Side chain changes in a nanobody against the toxin RelE

The target is the addiction module toxin RelE: MSPWHVTLLPAAEAELLRIPNDMQARFVHICELLESFGPHNVGLPHIRHLKDKLWEIRITGRDGIARAIYVASGEKTLTIPHVFIKKTQKTPQKNMAIAQKRLQSLHHG

The starting binder is a nanobody of 115 residues: QLQLVESGGGLVQAGGSMRLSCAASRNTSSYIRGWHRQAPGKQRELVAKIRFGIPAYADSVKGRFTISRDNTKNTVYLQMNSLKVEDTAVYYCAAAAPASSSPYWGQGTQVTVSS

In silico complex, binder last:
């Protein structure tokens, strides 16, 4: 019943605006699903667990896949510290490290 | 208790331009901000909205109107170009928390486009 809220850190918002427009629109749609139904009820194929408290949103577009890393951060809030495009190559752990570093920086306000 | 204040409406000739502003009393960076309009005898309709910096437009205004935001001023703007008589309406700004809460509305500002 209580809605969820999706928020992006400023750096993630800038990254979002650089992905293709069809992926931007799909991201907004997935956020609406997450906010209406909660992450528990949305599930695959839209979200999956990564490690510890980190999850990801899969954003499929015409020319590839973007991903948004998120955590639950307080009362029904999903915080997105990082958005990136997955290339065809296996992704190293750098994207999780970027997300974790940005989340640690929240203590500065 | 979010307050929204529109400004910038008035009378303009067809083909002209006008910019509306809507300032919010609190931080609204996580809100969906937008503009709706209601012409006499018609239902209120969405004109433009913006979320995460991503705009969306009604087909009737696409290419003529531009929504933008300035989060440092909690303000959104509607730049209206190539105005037509059918754009005549009361324009309301809106702010909604995601996922179904009733929106907050401004008081509305009249835009009148004369031929």
């Amino acid at each position: 019943m209580s809605p969820w809220h999706v928020t992006l850190l400023p750096a993630a918002e800038a990254e979002l605006l650089r992905i293709p427009n069809d992926m931007q629109a799909r991201f907004v749609h997935i956020c609406e699903l997450l906010e209406s139904f909660g992450p528990h009820n949305v599930g695959l194929p839209h979200i999956r667990h990564l490690k510890d408290k980190l999850w990801e949103i899969r954003i499929t577009g015409r020319d590839g896949i973007a991903r948004a890393i998120y955590v639950a951060s307080g009362e029904k809030t999903l915080t997105i510290p990082h958005v990136f495009i997955k290339k065809t190559q296996k992704t190293p752990q750098k994207n999780m490290a970027i997300a974790q570093k940005r989340l640690q920086s929240l203590h500065h306000g | 208790q979010l307050q929204l204040v529109e400004s910038g409406g008035g009378l303009v000739q067809a083909g002209g331009s006008m910019r509306l502003s809507c300032a919010a009393s609190r931080n609204t960076s996580s809100y969906i901000r937008g503009w709706h309009r209601q012409a006499p005898g018609k239902q209120r309709e969405l004109v433009a909205k913006i979320r995460f910096g991503i705009p969306a437009y009604a087909d009737s205004v696409k290419g003529r109107f531009t929504i933008s935001r300035d989060n440092t001023k909690n303000t959104v703007y509607l730049q209206m170009n190539s105005l037509k008589v059918e754009d005549t309406a009361v324009y309301y700004c809106a702010a909604a928390a995601p996922a179904s809460s009733s929106p907050y509305w401004g008081q509305g500002t009249q835009v009148t486009v004369s031929s």

The site on RelE combines a strand, running from His5 to Leu8, with helices that present a hydrophobic patch around Leu16, Phe27 and Val28 and the acidic side chains of Glu13, Glu32 and Glu35. The nanobody covers the patch with Phe52 and Ile54 of CDR2. Its Arg51 forms a salt bridge with target Glu35, its framework Arg69 forms another with target Glu13, and its CDR3 rests against target His5 and Glu35. Numbering is sequential along each chain and follows no antibody convention.

All structures and outcomes here are computed predictions, untested by experiment. Each step alters the parent sequence, meaning the best design so far, and is compared with it.

We begin with glycine in place of Arg51, the binder's salt bridge partner for target Glu35. The predicted interaction with the target suffers badly, and the variant cannot be placed on RelE with any certainty. Glycine removes both the charge and the reach of arginine, so the salt bridge may be an anchor, although a more flexible backbone could also contribute.

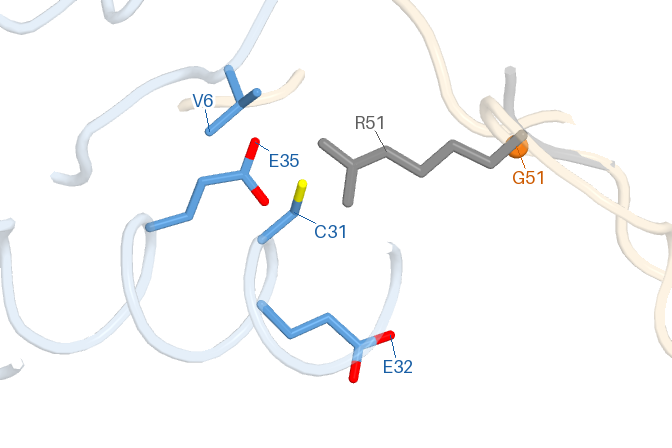
Glycine in place of Arg51, laid onto the parent's pose near target Val6, Cys31, Glu32 and Glu35, with the old side chain gray, the new residue orange and the target blue. Each close-up shows one of several predicted models, with close polar atoms joined by dashes; the text counts only contacts that most of the models share.

The next change is valine in place of Ile54, which lies against target Leu16, Gln24 and Val28. In the prediction, valine seems favorable to binding, and it becomes part of the parent sequence. It keeps the same partners, while binder Phe52 gains contact with target Glu13. Valine is still hydrophobic and branched but one carbon smaller, which may let the loop settle more comfortably.

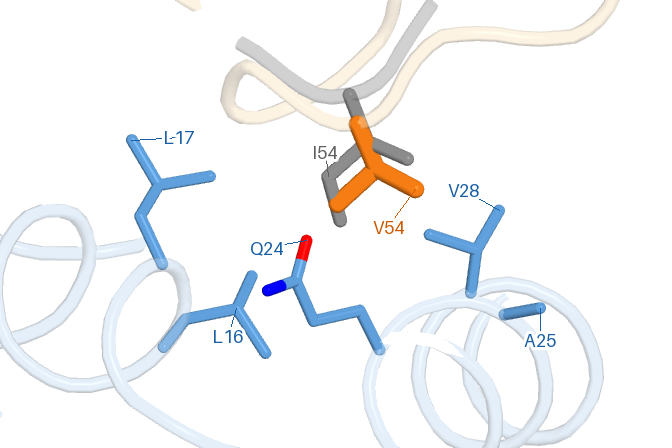
Valine in place of Ile54, among target Leu16, Leu17, Gln24, Ala25 and Val28.

In CDR3, alanine goes in place of Ser100, which has no consistent contact with RelE. Engineered into the parent sequence, this change roughly preserves predicted binding and is not kept. Alanine finds no partner either, so the hydroxyl appears to matter little in this setting.

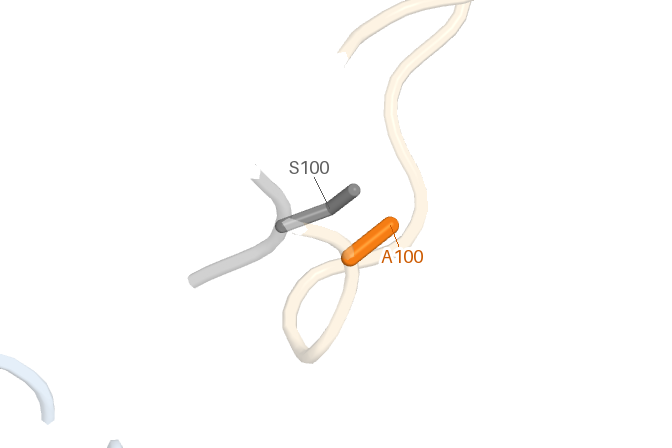
Alanine in place of Ser100, with the parent laid onto the new pose and no target residue near enough to draw.

In CDR1, threonine goes in place of Ser30, which grazes target His5 and Thr7. There is reason to expect binding that is neither much stronger nor much weaker, and serine stays. Threonine makes no lasting contact with the strand, suggesting that serine's faint contacts are worth little.

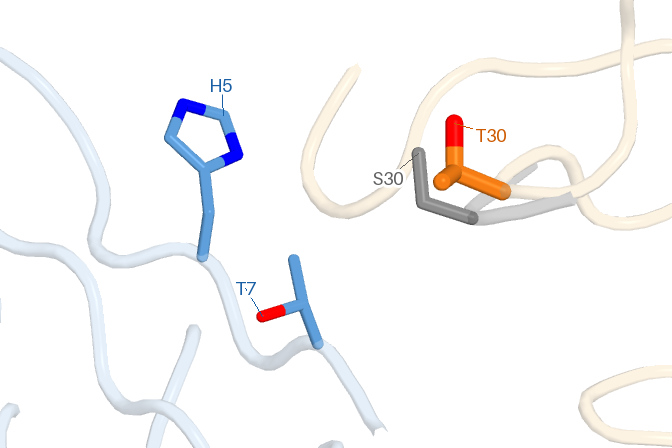
Threonine in place of Ser30, beside target His5 and Thr7.

The following step pairs tyrosine in place of Arg51 with methionine in place of Phe52. The arginine bridges to target Glu35, and the phenylalanine now sits among target Val6, Leu8, Glu13, Leu16, Phe27 and Cys31. Against RelE, the pair makes for a far worse predicted binder, with no dependable pose. Losing the charge and trading a rigid ring for a flexible chain could each hurt, and their effects cannot be separated here.

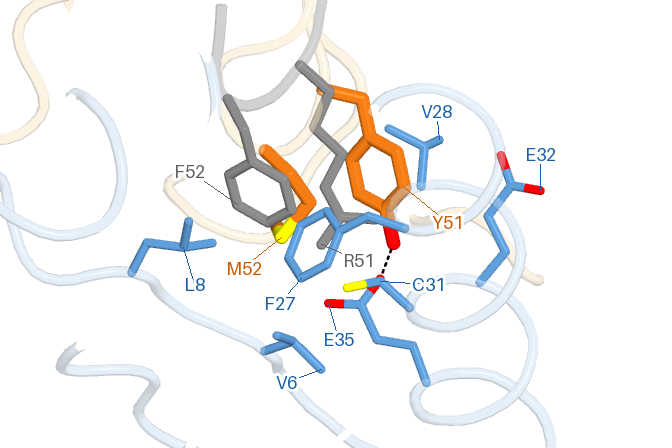
Tyrosine in place of Arg51 and methionine in place of Phe52, with target Val6, Leu8, Phe27, Cys31 and Glu35 among the residues drawn.

Next, valine in place of Phe52 comes with isoleucine in place of Val54. The ring spans the patch from target Leu8 to Phe27, and the old valine meets target Leu16, Gln24 and Val28. The resulting nanobody is predicted to be a much looser binder than the parent sequence, and its position is uncertain. The starting design already accommodates isoleucine at 54, so suspicion falls mainly on position 52, where valine is probably too small to fill the ring's space.

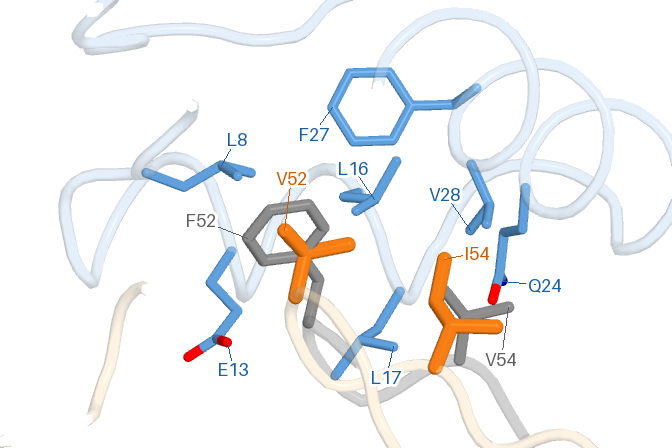
Valine in place of Phe52 and isoleucine in place of Val54, with target residues including Leu8, Leu16, Gln24, Phe27 and Val28.

Another pair puts asparagine in place of Arg51, the partner of target Glu35, and tyrosine in place of Val54, which rests on target Leu16, Gln24 and Val28. The modelled interaction suffers greatly, and no convincing complex emerges. Asparagine is short and neutral and cannot make the salt bridge, while tyrosine may crowd the helices. Either could be responsible.

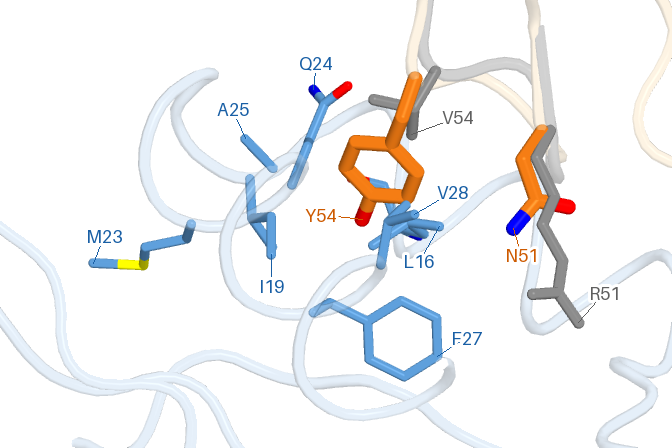
Asparagine in place of Arg51 and tyrosine in place of Val54, laid onto the parent's pose near target Leu16, Ile19, Met23, Gln24, Phe27 and Val28.

Serine in place of Val54 alters only the residue facing target Leu16, Gln24 and Val28. Placed in the parent sequence, it seems highly unfavorable to computed binding, and there is no reliable pose from which to read contacts. A small polar side chain presumably covers too little of this largely nonpolar surface.

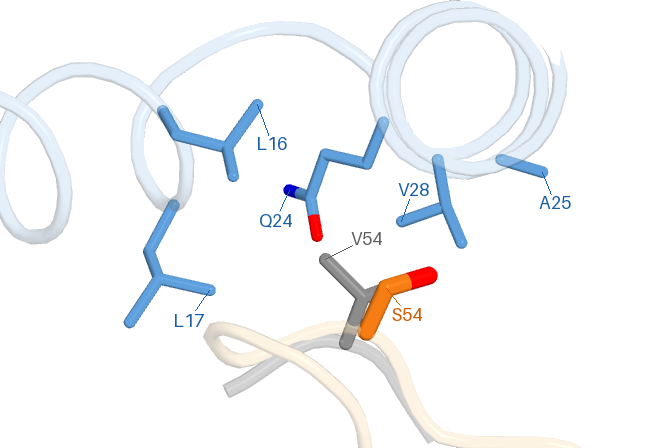
Serine in place of Val54, laid onto the parent's pose beside target Leu16, Leu17, Gln24, Ala25 and Val28.

Lysine in place of Val54 offers the same target residues a long, positively charged side chain. This change is predicted to loosen binding sharply, leaving the nanobody without a well defined position. Although the wider site is acidic, none of valine's partners is, so the amine would probably lose water without gaining a countercharge.

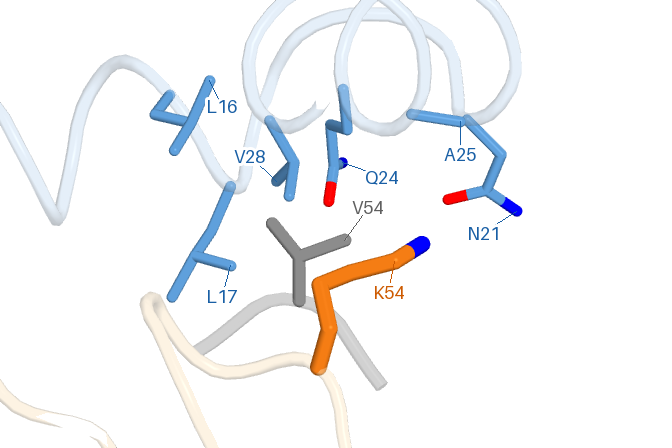
Lysine in place of Val54, with target Leu16, Leu17, Asn21, Gln24, Ala25 and Val28.

Threonine in place of Val54 presents nearly the same shape to target Leu16, Gln24 and Val28, with a hydroxyl where a methyl was. There is reason to expect much weaker binding, and again the pose is unresolved. Because size hardly changes, this is the clearest sign that the position needs a nonpolar side chain.

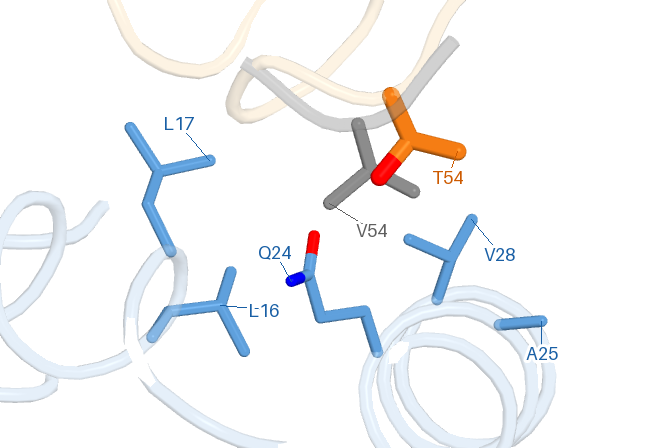
Threonine in place of Val54, with target Leu16, Leu17, Gln24, Ala25 and Val28.

One residue back, glutamate goes in place of Gly53, which just brushes target Leu17. Against this target, glutamate makes for a far worse binder in the prediction, with no trustworthy contacts to inspect. A carboxylate is a poor neighbor for leucine and may be repelled by the acidic site. The loop may also depend on the backbone freedom of glycine.

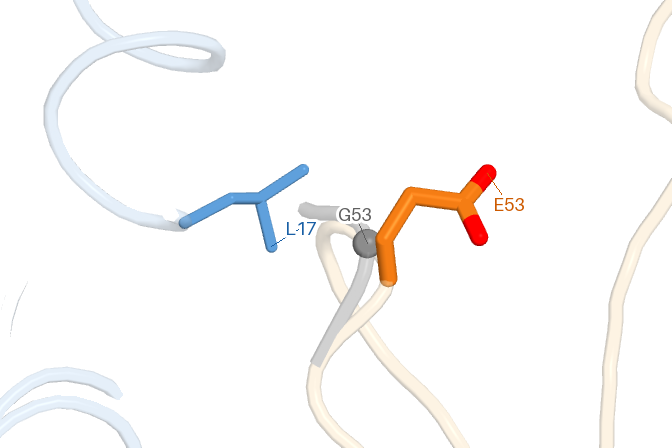
Glutamate in place of Gly53, next to target Leu17.

The next step combines asparagine in place of Val54 with phenylalanine in place of Ala99. The valine contacts target Leu16, Gln24 and Val28, and in this parent the alanine touches target Pro3. The resulting nanobody is expected to bind far more loosely than the parent sequence, and it adopts no clear pose. A polar residue at 54 could account for that, given serine and threonine, so we cannot judge the phenylalanine separately.

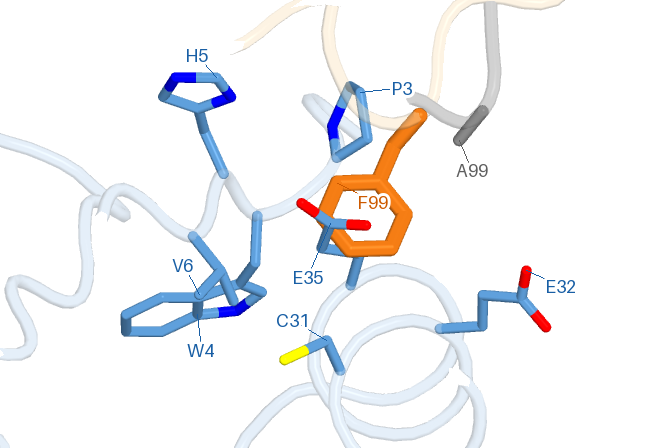
Phenylalanine in place of Ala99, laid onto the parent's pose near target Pro3, Trp4, His5, Val6, Cys31, Glu32 and Glu35.

Back in CDR1, arginine goes in place of Ser29 and asparagine in place of Ser30. The first serine lightly touches target Glu13, and the second skims target His5 and Thr7. The predicted interaction benefits, and both changes join Val54 in the parent sequence. Binder Arg29 forms a salt bridge with target Glu13, lies against target Pro10 and hydrogen bonds to the backbone of target Leu8. Binder Asn30 hydrogen bonds to target Thr7. The longer side chains apparently reach polar groups that the serines only approach, though neither change can take the credit alone.

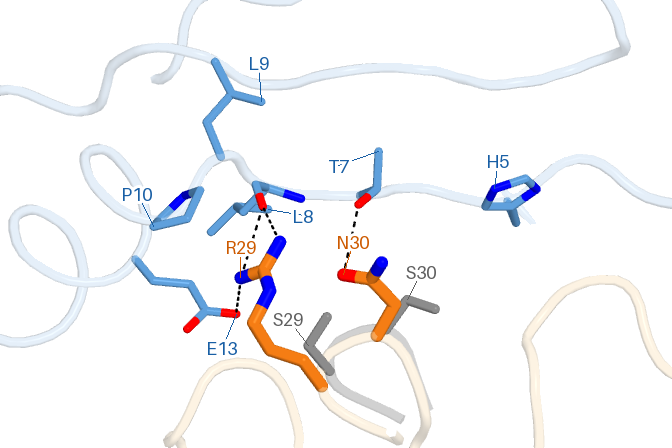
Arginine in place of Ser29 and asparagine in place of Ser30, along target His5, Thr7, Leu8, Leu9, Pro10 and Glu13.

Alanine in place of Ser100 now returns in the new background, where the serine still lacks a regular partner on RelE. It seems inconsequential for predicted binding, and serine is retained. Alanine again makes no persistent contact, which fits its lack of effect.

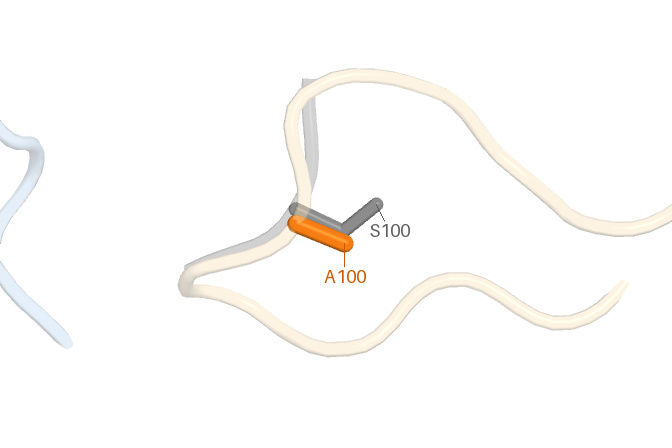
Alanine in place of Ser100, with no target residue close enough to show.

Then come leucine in place of Phe52 and tyrosine in place of Gly53. The ring contacts target Val6, Leu8, Glu13, Leu16, Phe27 and Cys31, while the glycine grazes target Leu17. Engineered into the parent sequence, the pair greatly loosens modelled binding, and no credible arrangement is found. Leucine may not fill the space of a flat aromatic ring, and tyrosine may distort the loop, but this step cannot tell us which matters more.

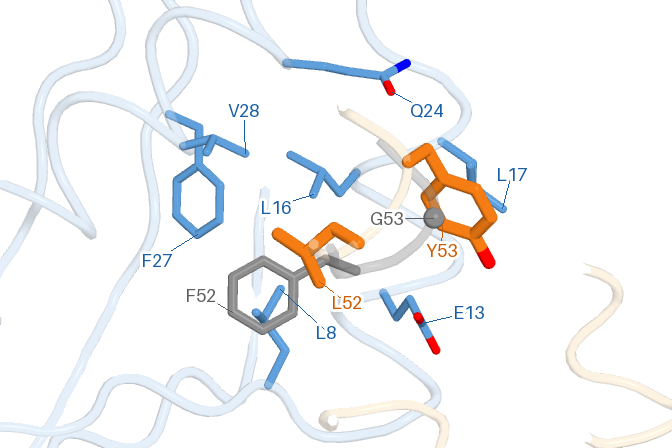
Leucine in place of Phe52 and tyrosine in place of Gly53, with target residues including Leu8, Glu13, Leu16, Leu17 and Phe27.

Leucine in place of Gly53, on its own, puts a hydrophobic side chain where glycine only just meets target Leu17. There is reason to expect weaker binding, so glycine stays. The leucine does settle against target Leu17, and binder Ala99 gains contact with target Glu35, but the salt bridge from binder Arg69 to target Glu13 is lost. Added bulk may shift the nanobody enough to cost more than it gains. The penalty is milder than with glutamate, as one might expect beside a nonpolar neighbor.

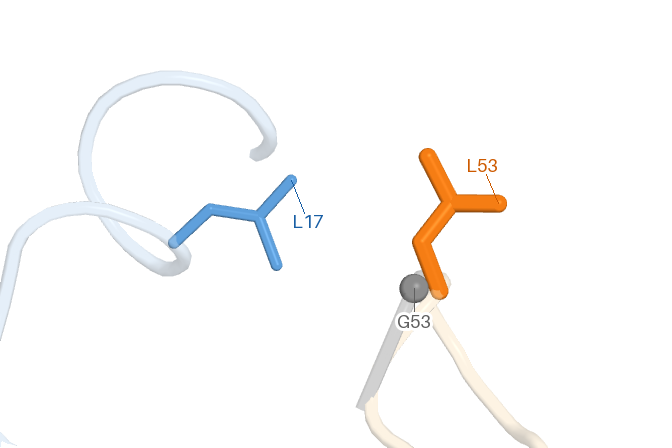
Leucine in place of Gly53, next to target Leu17.

In CDR3, glycine goes in place of Pro98, which leans on target His5. Against RelE, this makes for a far better predicted binder, and the change is kept. Glycine itself only brushes target His5 and Glu35, so its own contacts do not explain the gain. Elsewhere, binder Asn30 now packs against target Thr7 and hydrogen bonds to the backbone of target Leu8, and binder Ala99 meets target Glu32, while binder Phe52 loses touch with target Cys31. Removing proline's constraint probably lets CDR3 relax and the nanobody seat itself differently.

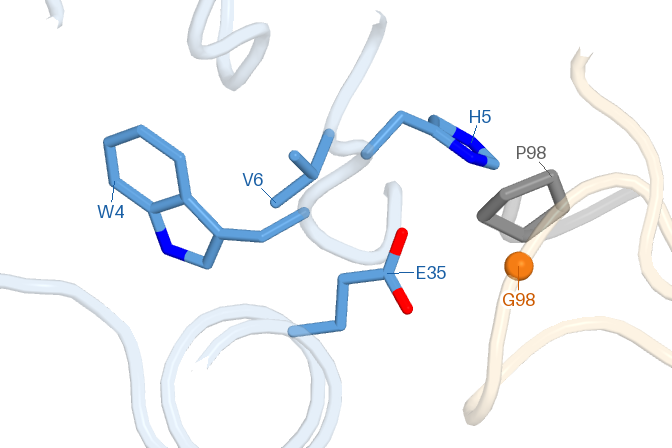
Glycine in place of Pro98, near target Trp4, His5, Val6 and Glu35.

That variant is the best overall, and it is predicted to bind far better than the starting design. It carries Arg29, Asn30, Val54 and Gly98: QLQLVESGGGLVQAGGSMRLSCAASRNTRNYIRGWHRQAPGKQRELVAKIRFGVPAYADSVKGRFTISRDNTKNTVYLQMNSLKVEDTAVYYCAAAAGASSSPYWGQGTQVTVSS

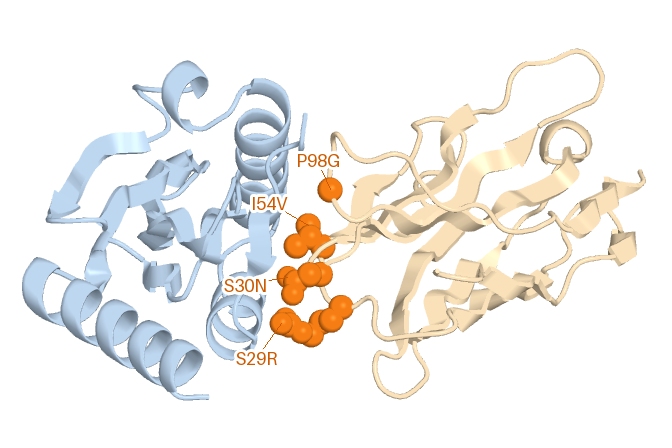
The whole final complex, with RelE pale blue, the nanobody pale orange and the side chains that differ from the start as orange spheres.

The final interface is modelled with confidence, and what the predictions favor is a closely fitted hydrophobic center with basic and polar residues around it. At the center, binder Phe52 lies on target Val6, Leu8 and Phe27, and binder Val54 on target Leu16, Gln24 and Val28. An aromatic ring is the safest choice at 52, although its replacements all come with a second change. Position 54 does best small, branched and nonpolar, and position 53 as glycine.

Around that center, the predictions favor positive charges facing the target's glutamates: binder Arg51 with Glu35, binder Lys49 with Glu32, and binder Arg29 and Arg69 with Glu13. They also favor side chains that hydrogen bond to the backbone of the target strand, as binder Arg51 does at Val6 and binder Arg29 and Asn30 do at Leu8. In CDR3, glycine is preferred to proline at 98, and with it binder Ala99 and Ser100 both hydrogen bond to target Glu35. The things to avoid, by these predictions, are removing the binder's Arg51, giving up its ring at 52, adding bulk or negative charge at 53, and placing a polar or charged group at 54.